Client: How does a small protein hold on to a surface that mixes greasy side chains with acidic groups and exposed backbone? Covering the first is favorable, but the others give up water only at a cost. My target is a SPOR domain-containing protein from Nocardia, possibly just one domain, and my design is an 84-residue minibinder.

Target: MIKGVLIAESLVAGAKIEAIPLTLTGVYRVAVTDAADYQPPVWTIMYFDADDANADTLAERFADQLDAPGWYVDMHNDTTVYVVFPGKVFRYAIGDPAGRAEAVAYATGVAGVPDTQLWGEGNTPDPALT

Starting binder: SEELRRLEELIERLAKAKDPEERRRIVREIIRVMKKMGVRGENVKVPPIPQSKKYIVLVKTPSGTVIFEVTEEEAEEIKRELSQ

Modelled complex:
Amino acid sequence: MIKGVLIAESLVAGAKIEAIPLTLTGVYRVAVTDAADYQPPVWTIMYFDADDANADTLAERFADQLDAPGWYVDMHNDTTVYVVFPGKVFRYAIGDPAGRAEAVAYATGVAGVPDTQLWGEGNTPDPALT
Amino acid sequence: SEELRRLEELIERLAKAKDPEERRRIVREIIRVMKKMGVRGENVKVPPIPQSKKYIVLVKTPSGTVIFEVTEEEAEEIKRELSQ
Repeated sequence: MIKGVLIAESLVAGAKIEAIPLTLTGVYRVAVTDAADYQPPVWTIMYFDADDANADTLAERFADQLDAPGWYVDMHNDTTVYVVFPGKVFRYAIGDPAGRAEAVAYATGVAGVPDTQLWGEGNTPDPALT
Repeated sequence: SEELRRLEELIERLAKAKDPEERRRIVREIIRVMKKMGVRGENVKVPPIPQSKKYIVLVKTPSGTVIFEVTEEEAEEIKRELSQ
């Protein structure tokens, strides 16, 4: 089971993701006071589950629809982290420091992601408290 | 309810407060009101905001649900005070 989080405002105008079943587990619209200048002040945060069989296709669809600069989508299952940037998908094993380091280098060096906005170390997006 | 309205007023004030000490005082009052309403750790979720150092606080109260944004330090205090 893929678990992920999408900031709806990270997608380009006209973005569409069709025919891939997603289960929304939470949708929250919040003012984000540490948003960067190029980011809107209010985000629609969508936590989702997806079938593992659709992971690669979903990642490619996000890669096609993400706005630039500075946006990404992160999602994971029990074994694998996916970090998706505009036009680029990284995947690496959970807990793999080299895989994470490569994705972080792209995030900050190419995708324009500020250091303060990187995804968590140990690297499972946390959809909720347990 | 009156407690829910008080809670919503505090949340609105928190959203406008920039001074860390003022924010801390408001967060402590929010926690006090939530406890008076019977809110416990099982009624609260504190997910991280993606691409942010901030957190969402989601609270299910007997009178309704509220949502607000907090800093990491504030999130830790809320978790500590309500998780027991």

Consultant: We can compare each variant with the template, meaning the best design so far. All structures here are generated by a model, and the outcomes are predicted from them rather than measured.

Client: What does P to A at position 50 of the binder do?

Consultant: Predicted affinity falls sharply. This loop proline rests against the target's V5, I7 and I45, a hydrophobic patch on its strands. The alanine variant cannot be placed reliably. It probably misses both the ring's nonpolar surface and its restraint on the loop.

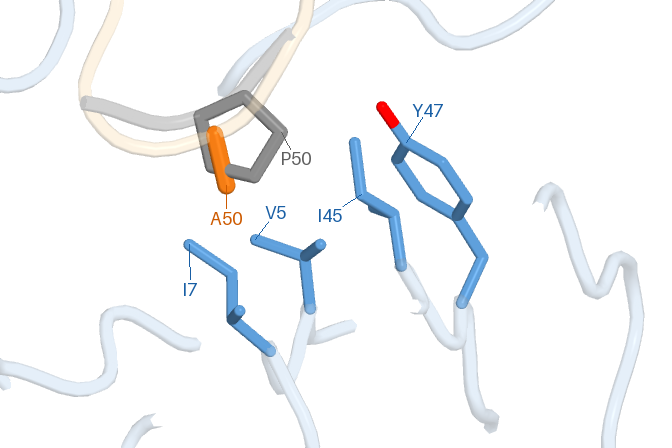
P to A at position 50 near target V5, I7, I45 and Y47, with the old side chain gray, the new one orange and target residues blue. Only one of the repeated predictions is pictured each time, with dashes for its possible hydrogen bonds; a bond that most other predictions lack is treated as absent in the text.

Client: And Q to W at position 51, next along the loop?

Consultant: That ranks far lower. Q51 lies among target I7, W43, W71, Y72 and Q117, hydrogen bonding to Q117 and the backbone of G70 and Y72. Tryptophan yields no dependable binding arrangement, plausibly because its bulky ring cannot reproduce the bonds of an amide.

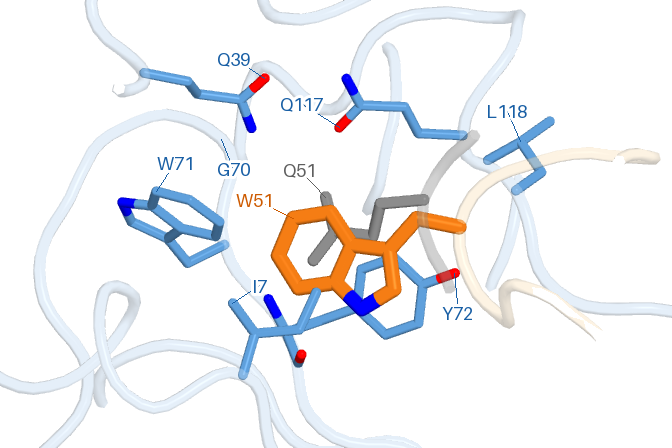
Q to W at position 51, with target residues including I7, G70, W71, Y72 and Q117.

Client: What about V to E at position 44?

Consultant: Predicted binding is greatly reduced. This loop valine only grazes target L129, and the variant's placement is uncertain, so the contacts do not explain the loss. A charge here might disturb the binder's own structure.

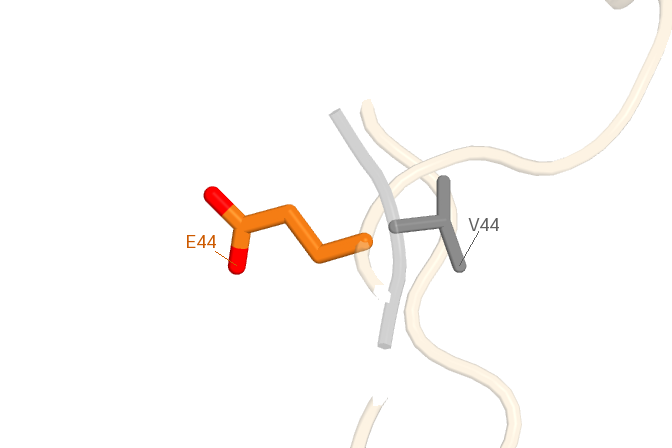
V to E at position 44, with no target residue near enough to draw.

Client: How does I to M at position 56 fare?

Consultant: It ranks higher and becomes the template. From the binder's first strand, isoleucine touches target Y28 and V30. Methionine keeps both and also reaches I45 and Y47, suggesting that a longer, flexible chain covers this hydrophobic face better. Elsewhere, binder E69 gains contact with target V32, while binder I49 loses target I45.

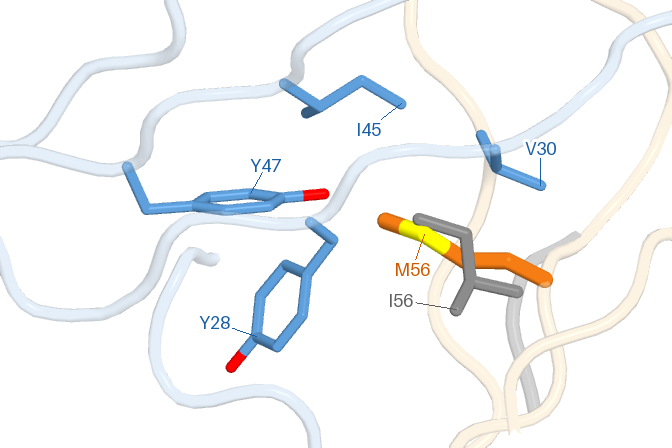
I to M at position 56, with target Y28, V30, I45 and Y47.

Client: Suppose we combine Q to T at position 51 with E to H at position 69.

Consultant: The pair ranks far lower, with no trustworthy model of the complex. Besides removing the Q51 amide, it replaces a second-strand glutamate that hydrogen bonds to the side chain and backbone of target T33. Either loss could matter, and this variant cannot separate them.

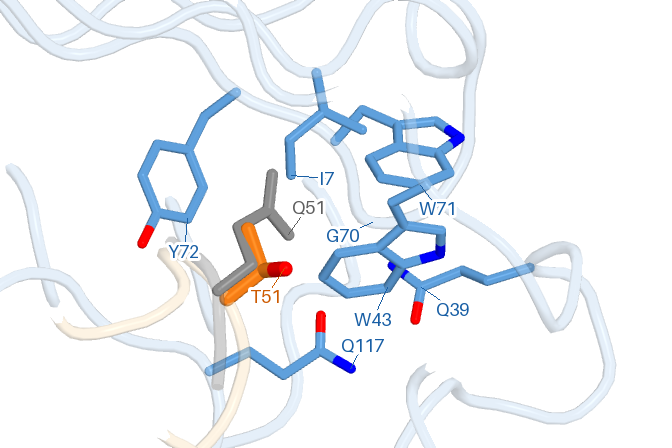
Q to T at position 51, laid onto the earlier design's pose, with target residues including W43, G70, Y72 and Q117.

Client: What does Q to W at position 51 do now that M56 is present?

Consultant: Again predicted affinity drops steeply, and the binder has no reliable placement. The wider reach of M56 apparently cannot make up for losing glutamine's fit and hydrogen bonds.

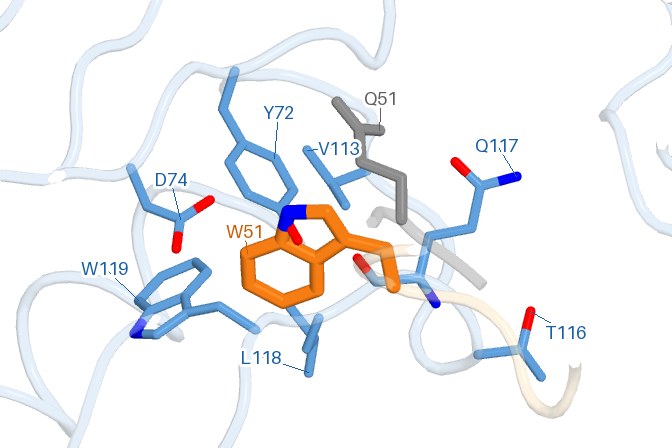
Q to W at position 51, laid onto the earlier design's pose, with target residues including Y72, D74, Q117 and W119.

Client: And Q to N at position 51?

Consultant: Predicted binding is strongly reduced. Asparagine still touches target I7, W43, Y72 and Q117 and makes a hydrogen bond to Y72, but glutamine's bonds to the backbone and Q117 are gone. Binder P50 also loses target I7, and binder K53 loses its backbone bond to target D34. The same amide on a chain one carbon shorter seems unable to reach its partners.

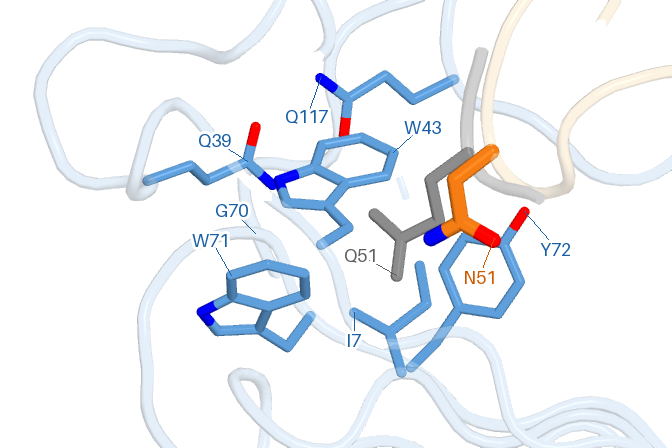
Q to N at position 51, with target residues including I7, W43, G70, Y72 and Q117.

Client: What about E to K at position 72 together with E to R at position 76?

Consultant: Predicted affinity rises, and both mutations join the template. Neither glutamate, on the binder's third helix, has a lasting target contact. Both replacements form salt bridges with target D126, and binder R76, Y55 and A75 now lie against target L129, although binder K53 loses its backbone bond to target D34. Complementing the acidic D126 is the likely benefit, but neither mutation can take the credit alone.

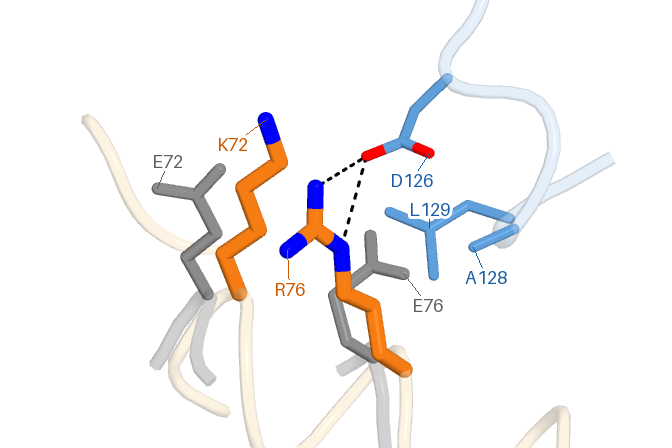
E to K at position 72 and E to R at position 76, with target D126, A128 and L129.

Client: Take P to K at position 48 with K to L at position 79.

Consultant: Predicted binding is essentially unchanged, so the template stays. In the loop, P48's backbone hydrogen bond to target Y47 gives way to glancing contacts with Y47 and L118. In the third helix, K79 brushes target A128, L129 and T130, whereas leucine finds no regular partner. The salt bridges to D126 also disappear, so the contacts do not explain the level result.

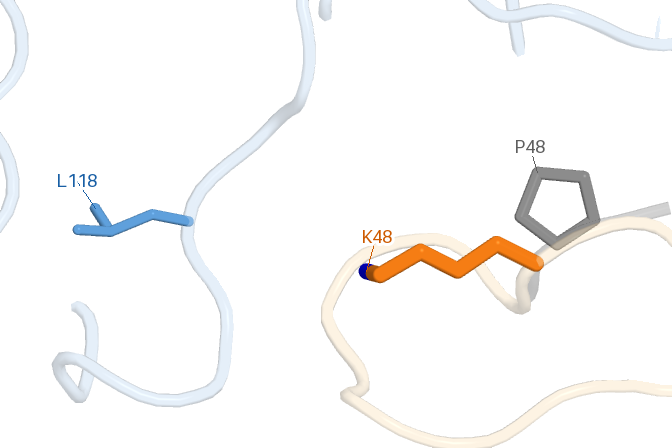
P to K at position 48, with target L118.

Client: What happens with E to M at position 69?

Consultant: It ranks far lower. Methionine still lies against target V32 and T33 but loses the hydrogen bonds to T33, and binder I49 loses its contact with V32. This target loop appears to need a polar partner, beyond a chain of similar length.

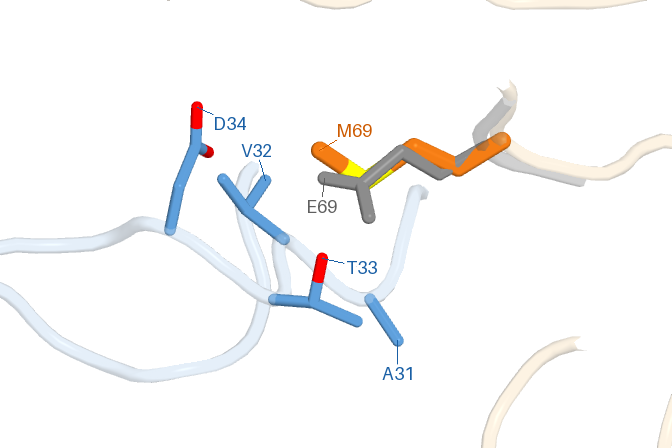
E to M at position 69, with target A31, V32, T33 and D34.

Client: And L to V at position 58?

Consultant: Predicted binding is improved, and V58 is carried forward. Both side chains meet target Y28 from the first strand, so the differences lie elsewhere. Binder P47 gains target Y28 and Y47, and binder I49 regains target I45. In exchange, binder S52, M56 and A75 lose contacts with target D34, Y47 and L129, respectively. The smaller residue may let the loop settle better on the hydrophobic face.

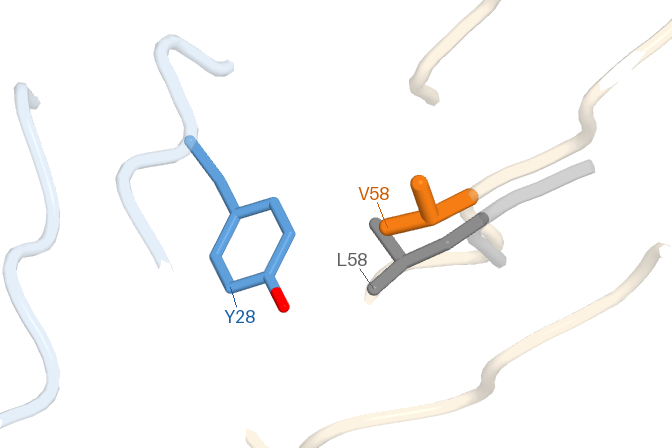
L to V at position 58, with target Y28.

Client: How about Q to R at position 51 plus R to L at position 76?

Consultant: Predicted affinity falls a long way. R51 gains a salt bridge with target D74 and keeps the bond to Y72's backbone, but loses the G70 and Q117 bonds and the contacts with W43 and W71. L76 touches target L129 but cannot pair with D126. Among other shifts, binder I49 leaves target W43 and I45. The new salt bridge seems poor compensation, though either mutation could drive the loss.

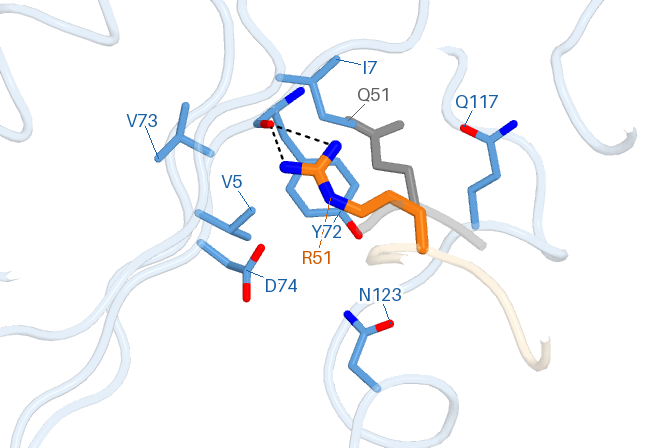
Q to R at position 51, with target residues including I7, Y72, D74 and Q117.

Client: What does V to R at position 58 give?

Consultant: A lower-ranking variant. Arginine still meets target Y28, but binder I49 loses target I45. That contact is also missing just before valine replaces leucine, which fits the idea that a compact residue here helps seat the loop.

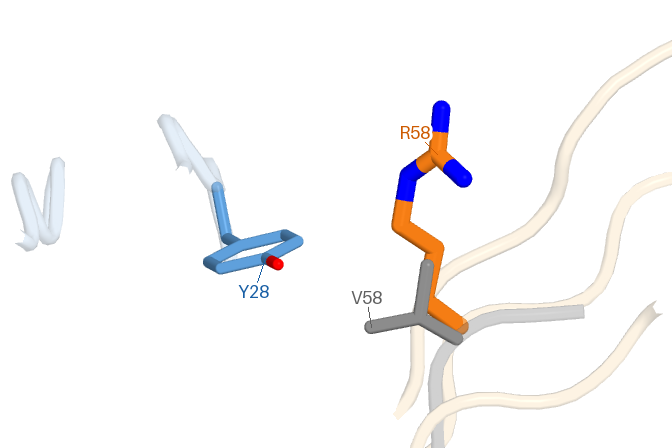
V to R at position 58, with target Y28.

Client: And K to H at position 45?

Consultant: It ranks about level and is not kept. The loop lysine only skims target Y28, while histidine hydrogen bonds to it. Binder K54 loses some contact with target D34, so the gain and loss may cancel.

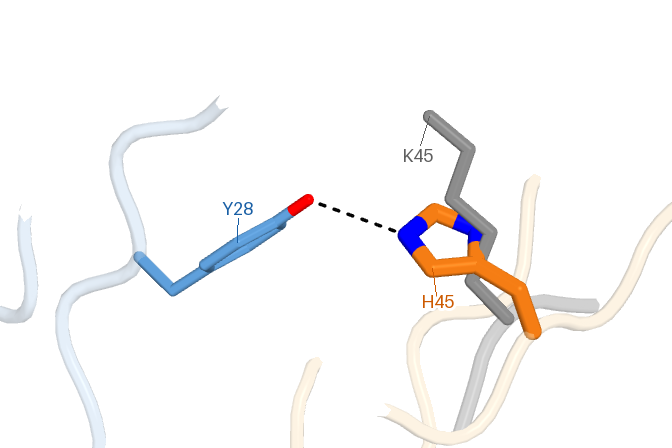
K to H at position 45, with target Y28.

Client: What about K to R at position 79?

Consultant: Predicted affinity hardly moves, and lysine stays. Both make only light contact with target A128, L129 and T130, as might be expected of a charge-preserving swap at the rim.

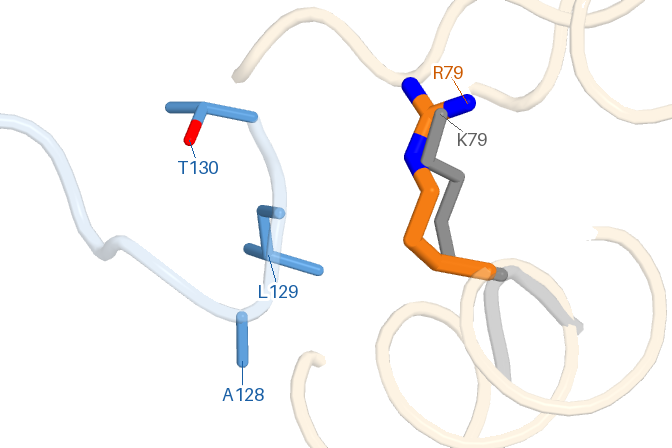
K to R at position 79, with target A128, L129 and T130.

Client: How does P to I at position 48 fare?

Consultant: Predicted binding is reduced. The backbone bond to target Y47 survives, and the third helix gains contact with target D126 and L129, but binder I49 loses target I45. Isoleucine may reshape the loop unfavorably. Losing proline is not a sufficient explanation, since the paired variant with lysine here holds level.

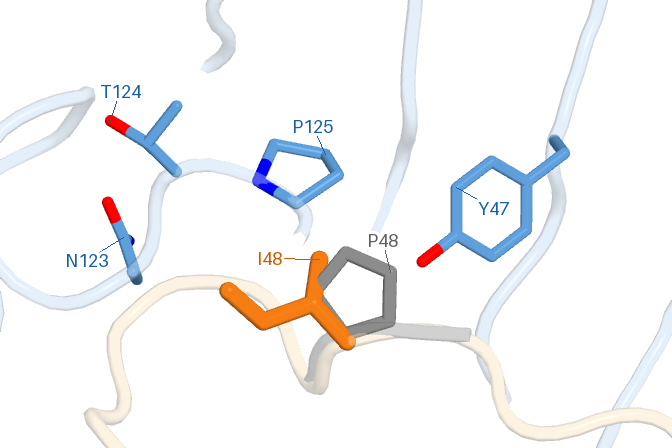
P to I at position 48, with target Y47, N123, T124 and P125.

Client: And K to R at position 54 with E to K at position 69?

Consultant: That ranks far lower. Loop residue K54 hydrogen bonds to target T33 and forms a salt bridge with D34, while arginine keeps no stable contact. K69 bonds to the backbone of target A31 in place of glutamate's hold on T33. Binder I49 also loses target V32 and W43, and binder P47 loses target Y28. Disrupting this polar network probably causes the loss, but each mutation's share is unknown.

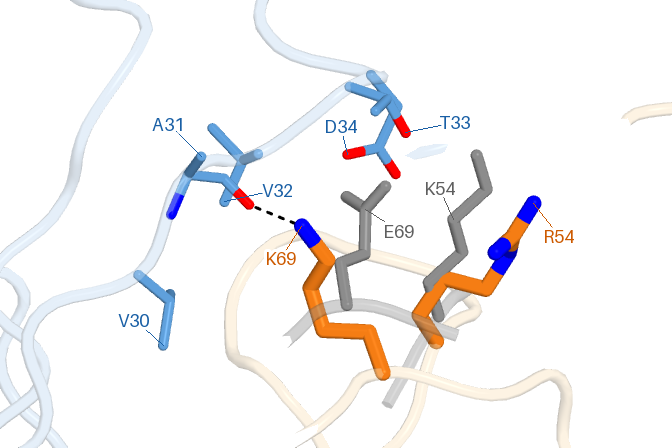
K to R at position 54 and E to K at position 69, with target V30, A31, V32, T33 and D34.

Client: Which design is best overall?

Consultant: The one carrying I to M at position 56, L to V at position 58, E to K at position 72 and E to R at position 76. It ranks far higher than the start, and its interface is predicted with confidence.

Its sequence: SEELRRLEELIERLAKAKDPEERRRIVREIIRVMKKMGVRGENVKVPPIPQSKKYMVVVKTPSGTVIFEVTKEEAREIKRELSQ

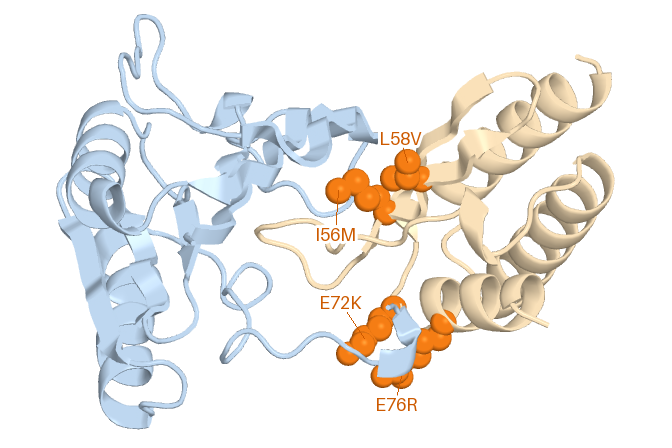
The whole final complex, with the target pale blue, the binder pale orange and side chains that differ from the start as orange spheres.

Client: So what does this target want from a binder?

Consultant: The predictions favor a hydrophobic center with precisely placed polar groups around it. The binder's P47, I49 and P50 cover the target's nonpolar face alongside M56, V58 and I67, with a long, flexible side chain preferred at 56 and a compact one at 58. Glutamine at 51 reaches the target's G70, Y72 and Q117. Binder K54 and E69 engage the target loop at T33 and D34, and positive charges at 72 and 76, taken together, suit target D126.

They argue against replacing Q51, even with asparagine, trimming P50 to alanine, or giving up the hydrogen bonds of E69. They also disfavor glutamate at 44, isoleucine at 48 and arginine at 58. Binder positions 45 and 79 look more tolerant, with no predicted gain from the mutations tried there.